The target was a helix-turn-helix domain-containing protein from Enterobacteriaceae.

Target sequence: MDNQLKIKISNHMTQMSIGEHFGISSQAVGKWLRKGVIPPRRILPLCEILEWKVTPHEIDPAAYRRNRSAVWLIWKMAIYV

Starting nanobody, numbered sequentially rather than by an antibody scheme: EVQLVESGGGLVQPGGSLRLSCAASGYTGSFAIMGWYRQAPGKGREFVAAISVDGSTDYADSVKGRFTISRDNSKNTVYLQMNSLRAEDTAVYYCAALAVRYGPTFYWGQGTQVTVSS

Predicted structure:
Amino acid sequence: MDNQLKIKISNHMTQMSIGEHFGISSQAVGKWLRKGVIPPRRILPLCEILEWKVTPHEIDPAAYRRNRSAVWLIWKMAIYV
Amino acid sequence: EVQLVESGGGLVQPGGSLRLSCAASGYTGSFAIMGWYRQAPGKGREFVAAISVDGSTDYADSVKGRFTISRDNSKNTVYLQMNSLRAEDTAVYYCAALAVRYGPTFYWGQGTQVTVSS
């Protein structure tokens, strides 16, 4: 993970607080940040608990384009159900 | 418990303006998207406008240029400025919000009546 991105995350939440939210150890969160691989289902929840100071595109640019299409797609699909 | 409460509805003449507000309570943090839907008597619920936490917006074609959505992320509040109102804008307006921290979850308000009539 980009060092600037690690700093942004740490400025908003400790690894222990992130781990408490997801029900995992702070060491498991530390592994995410060192390896730069966050489980796909955790990316949007992580961005929300970080108060959107870190974007999904910053976390996984291959999976999330700058136009933020994933949240808009969720919005449109769920409302039809 | 999360609750969305709409306000600002009422009776207005054609060409008039109203400002709707929707305040969320019982939620810590910022919703991914907040927005407005409306339902006229005897019709299905239709999309009006939505705004994401980053400020990007989407509008129904029928309201573009007349309605402006905005939000205050620090208060979990969304606003709808409605200008140049027409009779066809008469509906119950519902606030909606998408949260994602615990997986995708939608919340709905109980609605506020907007009536555009001479």

All structures and binding effects below were predicted by computer, and none was measured in a laboratory.

## Mutant 1: A32I/G35P

In the binder's CDR1, Ala32 rested against the target's Trp52 and Val71, while Gly35 grazed target Trp75. The mutant was predicted to be roughly neutral, so the starting design remained the incumbent. Ile32 exchanged Val71 for target Leu44, and Pro35 found no steady partner. The pose shifted and binder Ile33 slipped off Val71 and target Trp72, so gains and losses may have cancelled.

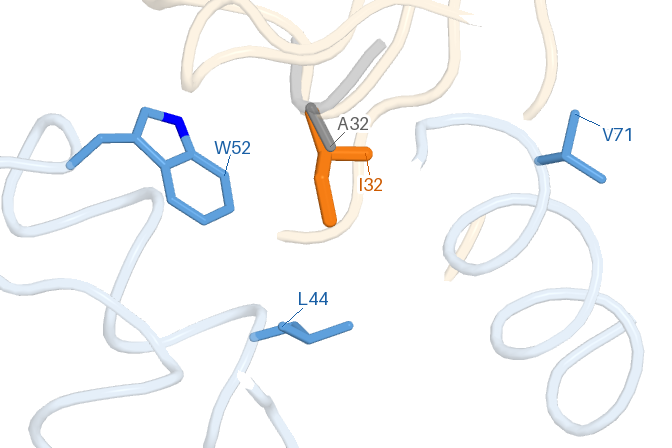
A32I beside target Leu44, Trp52 and Val71, with the old side chain gray, the new one orange and target residues blue. Throughout, dashed lines are the polar contacts of just the one model drawn; only those that persist from model to model count as bonds in the text.

## Mutant 2: A97V/V100R

In CDR3, Ala97 only brushed target Trp75. Val100 nestled among the target's Leu44, Glu48 and Trp52, its backbone hydrogen-bonded to Glu48. This pair ranked far lower, and the model could not place the binder reliably. A long, charged arginine probably suited valine's largely greasy site poorly, though A97V may have contributed.

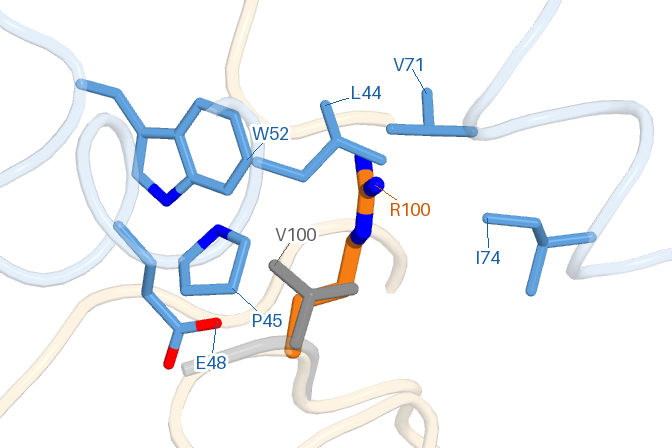
V100R overlaid on the incumbent's pose, near target Leu44, Glu48 and Trp52.

## Mutant 3: V53F/A96L

Val53 in CDR2 touched target Trp52, and Ala96 in CDR3 touched target Trp75. The changes were predicted to strengthen binding, and this mutant became the incumbent. Phe53 kept Trp52 and reached the target's Asn67 and Val71, while Leu96 stayed on Trp75. Larger hydrophobic side chains plausibly covered more surface, but either could have supplied the gain.

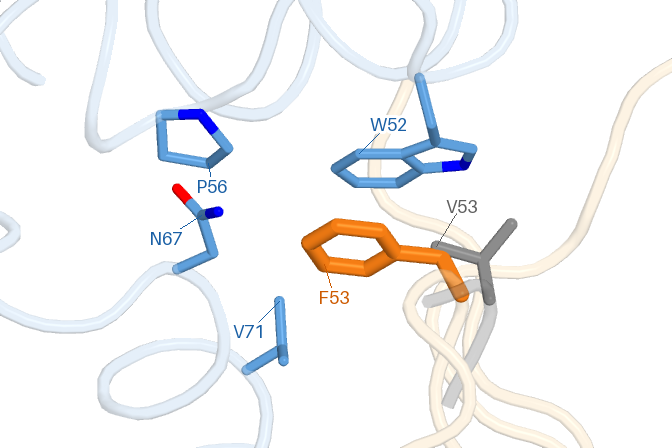
V53F with target Trp52, Pro56, Asn67 and Val71.

## Mutant 4: G29H/F53M

Gly29 in CDR1 hardly met target Glu51, whereas Phe53 lay against the target's Trp52, Asn67 and Val71. The mutant underperformed in silico and was dropped. His29 touched target Ile49 and hydrogen-bonded to Glu51, but Met53 retained only Trp52, and binder Arg101 lost its salt bridge to target Glu48. Those losses apparently outweighed the new bond.

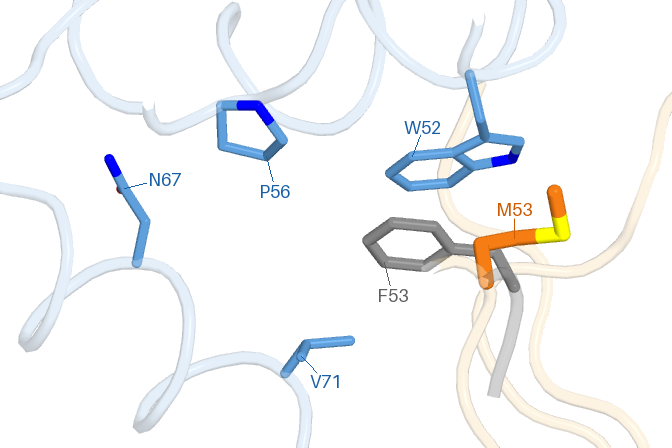
F53M with target Trp52, Pro56, Asn67 and Val71.

## Mutant 5: S30R/S56G

Ser30 in CDR1 made backbone hydrogen bonds to the target's Glu51 and Trp52, plus a side-chain bond to Glu51. Ser56 in CDR2 touched target Arg68 and hydrogen-bonded to target Trp72. The result ranked higher and took over as incumbent. Arg30 preserved the backbone bonds and leaned on Trp52, while Gly56 nearly lost contact. Arginine's affinity for aromatic rings may have helped, although the two changes were never separated.

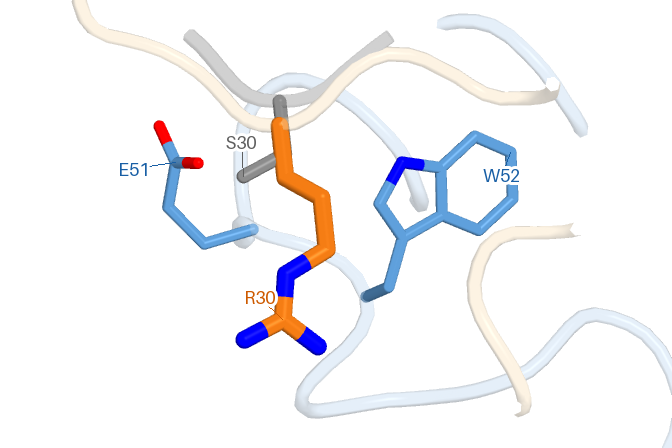
S30R next to target Glu51 and Trp52.

## Mutant 6: G29F/D58K

Gly29 still just skimmed target Glu51, and Asp58 in CDR2 sat against target Trp72. Predicted binding was much worse, with no trustworthy pose. Asp58 had paired with target Lys76 in the starting model, so a lysine there might have been repelled. Replacing a flexible glycine with a bulky ring could also have disturbed CDR1.

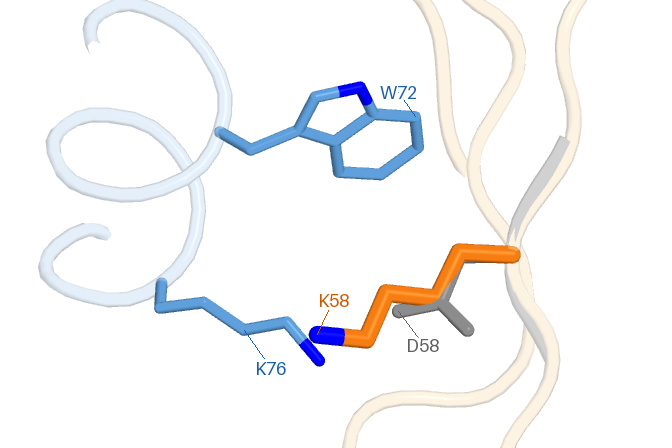
D58K superimposed on the incumbent's pose, beside target Trp72 and Lys76.

## Mutant 7: R101K/F106R

Arg101 in CDR3 touched the target's His21, Glu48 and Ile49, made backbone hydrogen bonds to the first two, and formed salt bridges with Glu48 and Glu51. Phe106, in the same loop, covered target Ile74, Trp75, Ala78 and Val81. The combination was predicted to be strongly deleterious. Lys101 kept the backbone bonds but neither salt bridge, suggesting that charge alone could not replace arginine's broad guanidinium group. Arg106 held only Ala78, including a bond to its backbone, and gave up the rest of that hydrophobic patch.

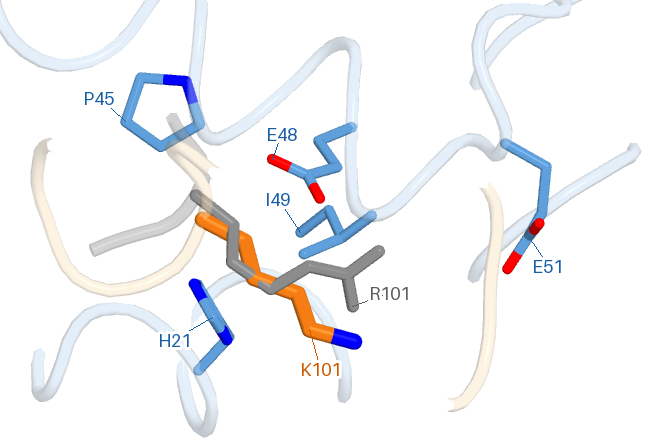
R101K among target His21, Glu48, Ile49 and Glu51.

## Mutant 8: F53I/L96A

Phe53 contacted the target's Trp52 and Asn67, and Leu96 contacted target Trp75. This mutant ranked lower than the incumbent. Ile53 reached only Trp52, Ala96 still met Trp75, and binder Arg30 lost its packing against Trp52 and its backbone bond to target Glu51. Shrinking both side chains probably gave back the coverage gained in mutant 3.

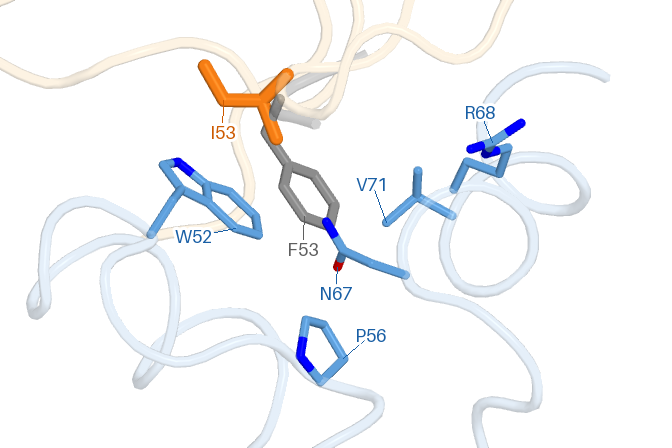
F53I near target Trp52, Asn67 and Val71.

## Mutant 9: F31R/A50R

Phe31 in CDR1 lay at the fringe of the target's Glu48 and Trp52, while Ala50 in CDR2 was tucked against target Trp72 and Trp75. The changes were predicted to weaken binding sharply, and no dependable complex emerged. Arginine may have been too large for alanine's space and unwelcome near target Lys76, though losing Phe31 could also have unsettled its loop.

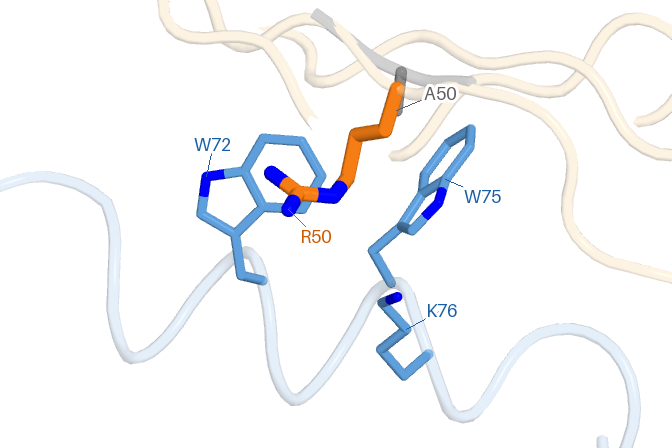
A50R laid over the incumbent's pose, with target Trp72, Trp75 and Lys76.

## Mutant 10: F53K/R101M

Phe53 rested on the target's Trp52 and Asn67, and Arg101 bridged target Glu48 and Glu51. The mutant underperformed badly in silico, leaving its placement uncertain. Methionine cannot form salt bridges and lysine lacks an aromatic face, so both sites were probably compromised.

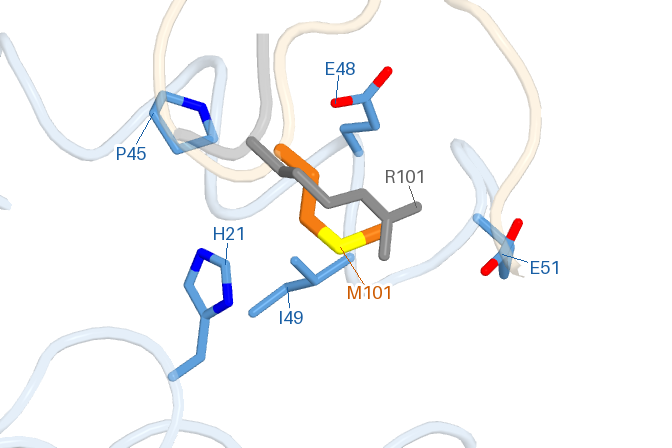
R101M mapped onto the incumbent's pose, near target His21, Glu48 and Glu51.

## Mutant 11: G29E/P104L

Gly29 had only a glancing contact with target Glu51, and Pro104 in CDR3 touched target Ile74. The ranking fell steeply. Glu29 crowded target Glu48 and Glu51, putting like charges close together, and Glu51 lost its bonds to binder Arg30 and Arg101. Repulsion was a likely cause, although Leu104, which kept Ile74, also removed proline's restraint on the loop.

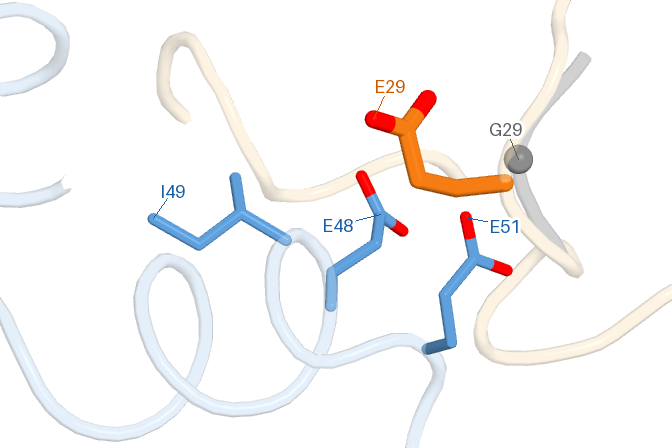
G29E beside target Glu48, Ile49 and Glu51.

## Mutant 12: A50S/A99L

Ala50 sat against the target's Trp72 and Trp75, and Ala99 in CDR3 scarcely reached target Glu48. Predicted binding was essentially unchanged, and the incumbent stayed. Ser50 kept only Trp75, while Leu99 settled against Glu48. Elsewhere, binder Asp58 gained a salt bridge to target Arg68 and binder Tyr27 lost its hydrogen bond to Glu48, in what looked like an even trade.

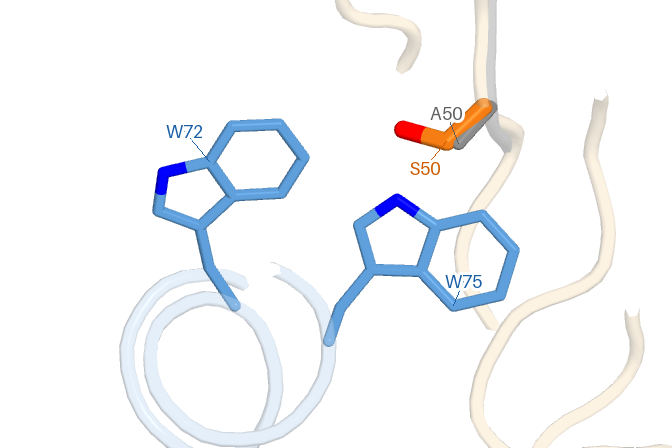
A50S with target Trp72 and Trp75.

## Mutant 13: Y27V/F106L

Tyr27 in CDR1 hydrogen-bonded to target Glu48, and Phe106 spanned the target's Ile74, Trp75, Ala78 and Val81. This mutant was predicted to bind worse. Val27, lacking a hydroxyl, had no lasting contact. Leu106 kept Trp75 and Ala78 and found target Ile79, but released Ile74 and Val81. Either the missing bond or the missing ring could explain the decline.

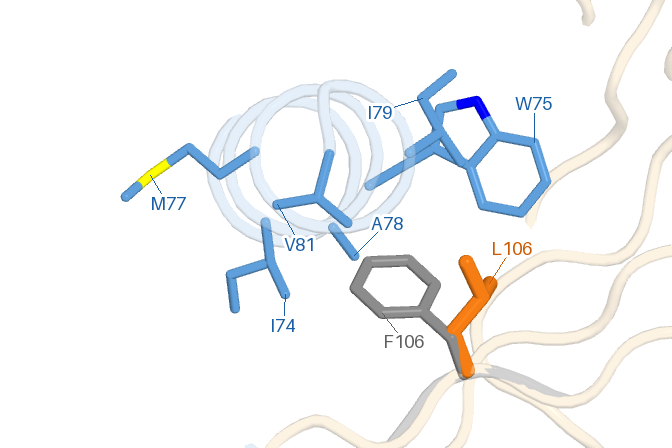
F106L among target Ile74, Trp75, Ala78, Ile79 and Val81.

## Mutant 14: I33V/I51L

Ile33 in CDR1 pressed against the target's Val71, Trp72 and Trp75, while Ile51 in CDR2 was marginally in touch with Trp72. The pair outperformed the incumbent in silico and replaced it. Val33 and Leu51 kept the same partners, so their own contacts did not explain the gain. A subtle resettling may have: binder Phe53 regained Val71 and binder Asp54 formed a salt bridge with target Arg68, although Arg101 lost its bridge to target Glu51.

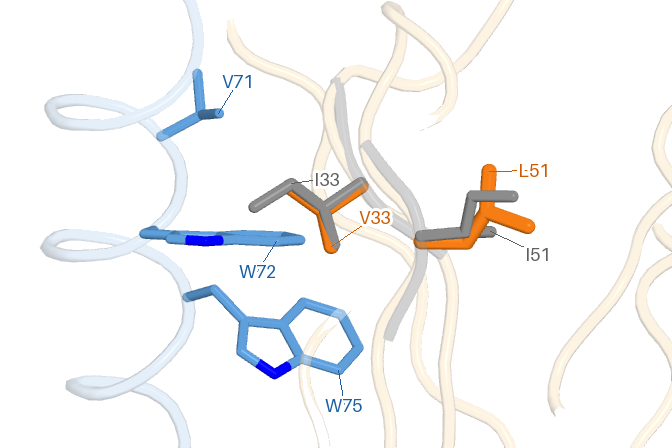
I33V/I51L with target Val71, Trp72 and Trp75.

## Mutant 15: L51I/D58E

Leu51 grazed target Trp72, while Asp58 touched that ring and formed a salt bridge with target Lys76. The mutant ranked far lower. Neither new residue held a steady contact, the pose moved, and binder Val33 came off Trp72. Since Ile51 had served in earlier incumbents, the longer glutamate was the likelier culprit, despite its unchanged charge.

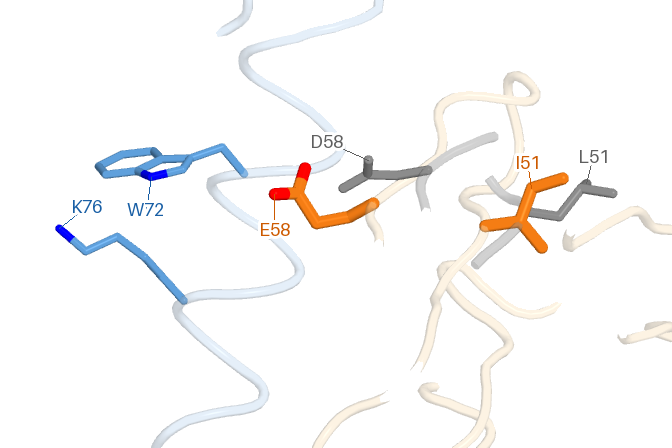
D58E/L51I near target Trp72 and Lys76.

## Mutant 16: S52K/L98Y

The binder's Ser52 in CDR2 touched target Trp72, and Leu98 in CDR3 lay on target Ile74 and Trp75. These changes were predicted to be highly deleterious. Lys52 added target Val71 and Tyr98 kept leucine's partners, but binder Ala32 lost Val71, and Val33 lost both Val71 and Trp72. The bulkier side chains seemingly wedged CDR1 away from the helix.

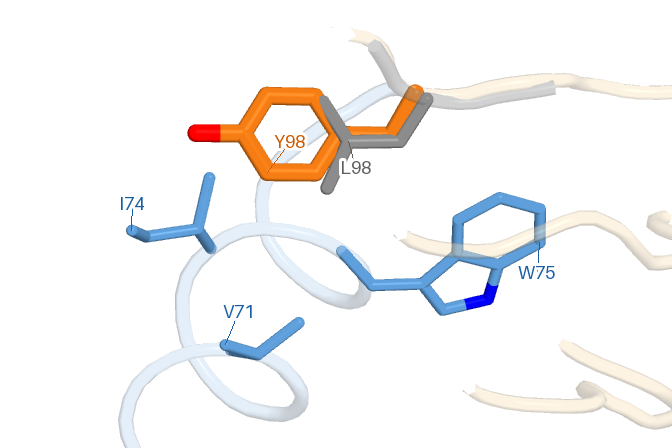
L98Y against target Val71, Ile74 and Trp75.

## Mutant 17: F53I/D58K

Phe53 contacted the target's Trp52, Pro56, Asn67 and Val71, and Asp58 engaged target Trp72 and Lys76. The mutant was predicted to weaken binding and was not kept. Ile53 again held only Trp52. Lys58 stayed on Trp72 and bonded to the backbone of Asn67, but gave up the salt bridge, so both changes may have cost something. That this mutant had a pose at all suggested G29F had contributed to the collapse of mutant 6.

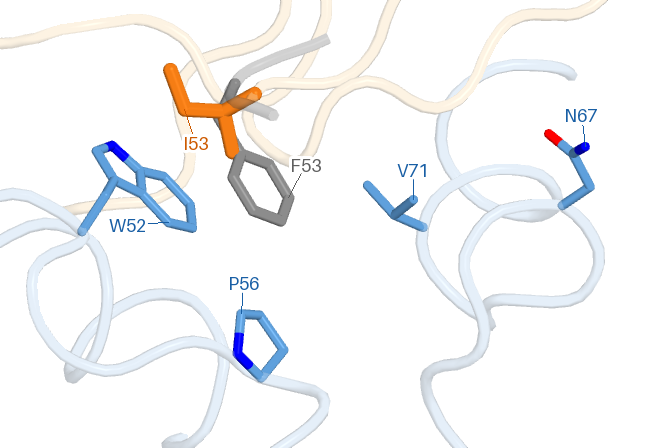
F53I with target Trp52, Pro56, Asn67 and Val71.

## The final design

Mutant 14 was the best overall, carrying S30R/I33V/I51L/V53F/S56G/A96L. It ranked far higher than the start, and its interface was predicted with confidence.

Final sequence: EVQLVESGGGLVQPGGSLRLSCAASGYTGRFAVMGWYRQAPGKGREFVAALSFDGGTDYADSVKGRFTISRDNSKNTVYLQMNSLRAEDTAVYYCLALAVRYGPTFYWGQGTQVTVSS

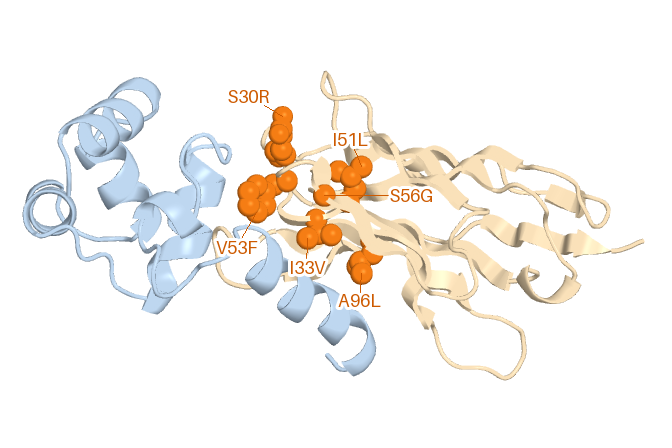
The final complex, with the target pale blue, the binder pale orange and side chains that differ from the start as orange spheres.

## What the predictions favored

The models favored hydrophobic cover for the target helix bearing Val71, Trp72, Ile74, Trp75 and Ala78. That came from compact binder residues at 32, 33, 50 and 52, leucines at 96 and 98, and the rings of Phe106 and framework Tyr37 and Phe47. Around target Trp52, they favored Arg30, Val100 and an aromatic residue at 53, where phenylalanine reached farther than valine, isoleucine or methionine.

The preferred polar contacts were specific. Target Glu48 was held by Arg101, the Tyr27 hydroxyl and CDR3 backbone bonds, while the target's Arg68 and Lys76 paired with binder Asp54 and Asp58. Mutants with lysine at 101 or glutamate at 58 ranked far lower, suggesting that shape mattered as well as charge.

The predictions argued against long, charged side chains at binder positions 50, 52, 100 and 106, a larger ring at 98, and replacing Gly29, particularly with an acid beside target Glu51. Because every mutant carried two changes, these single-position preferences remained inferences.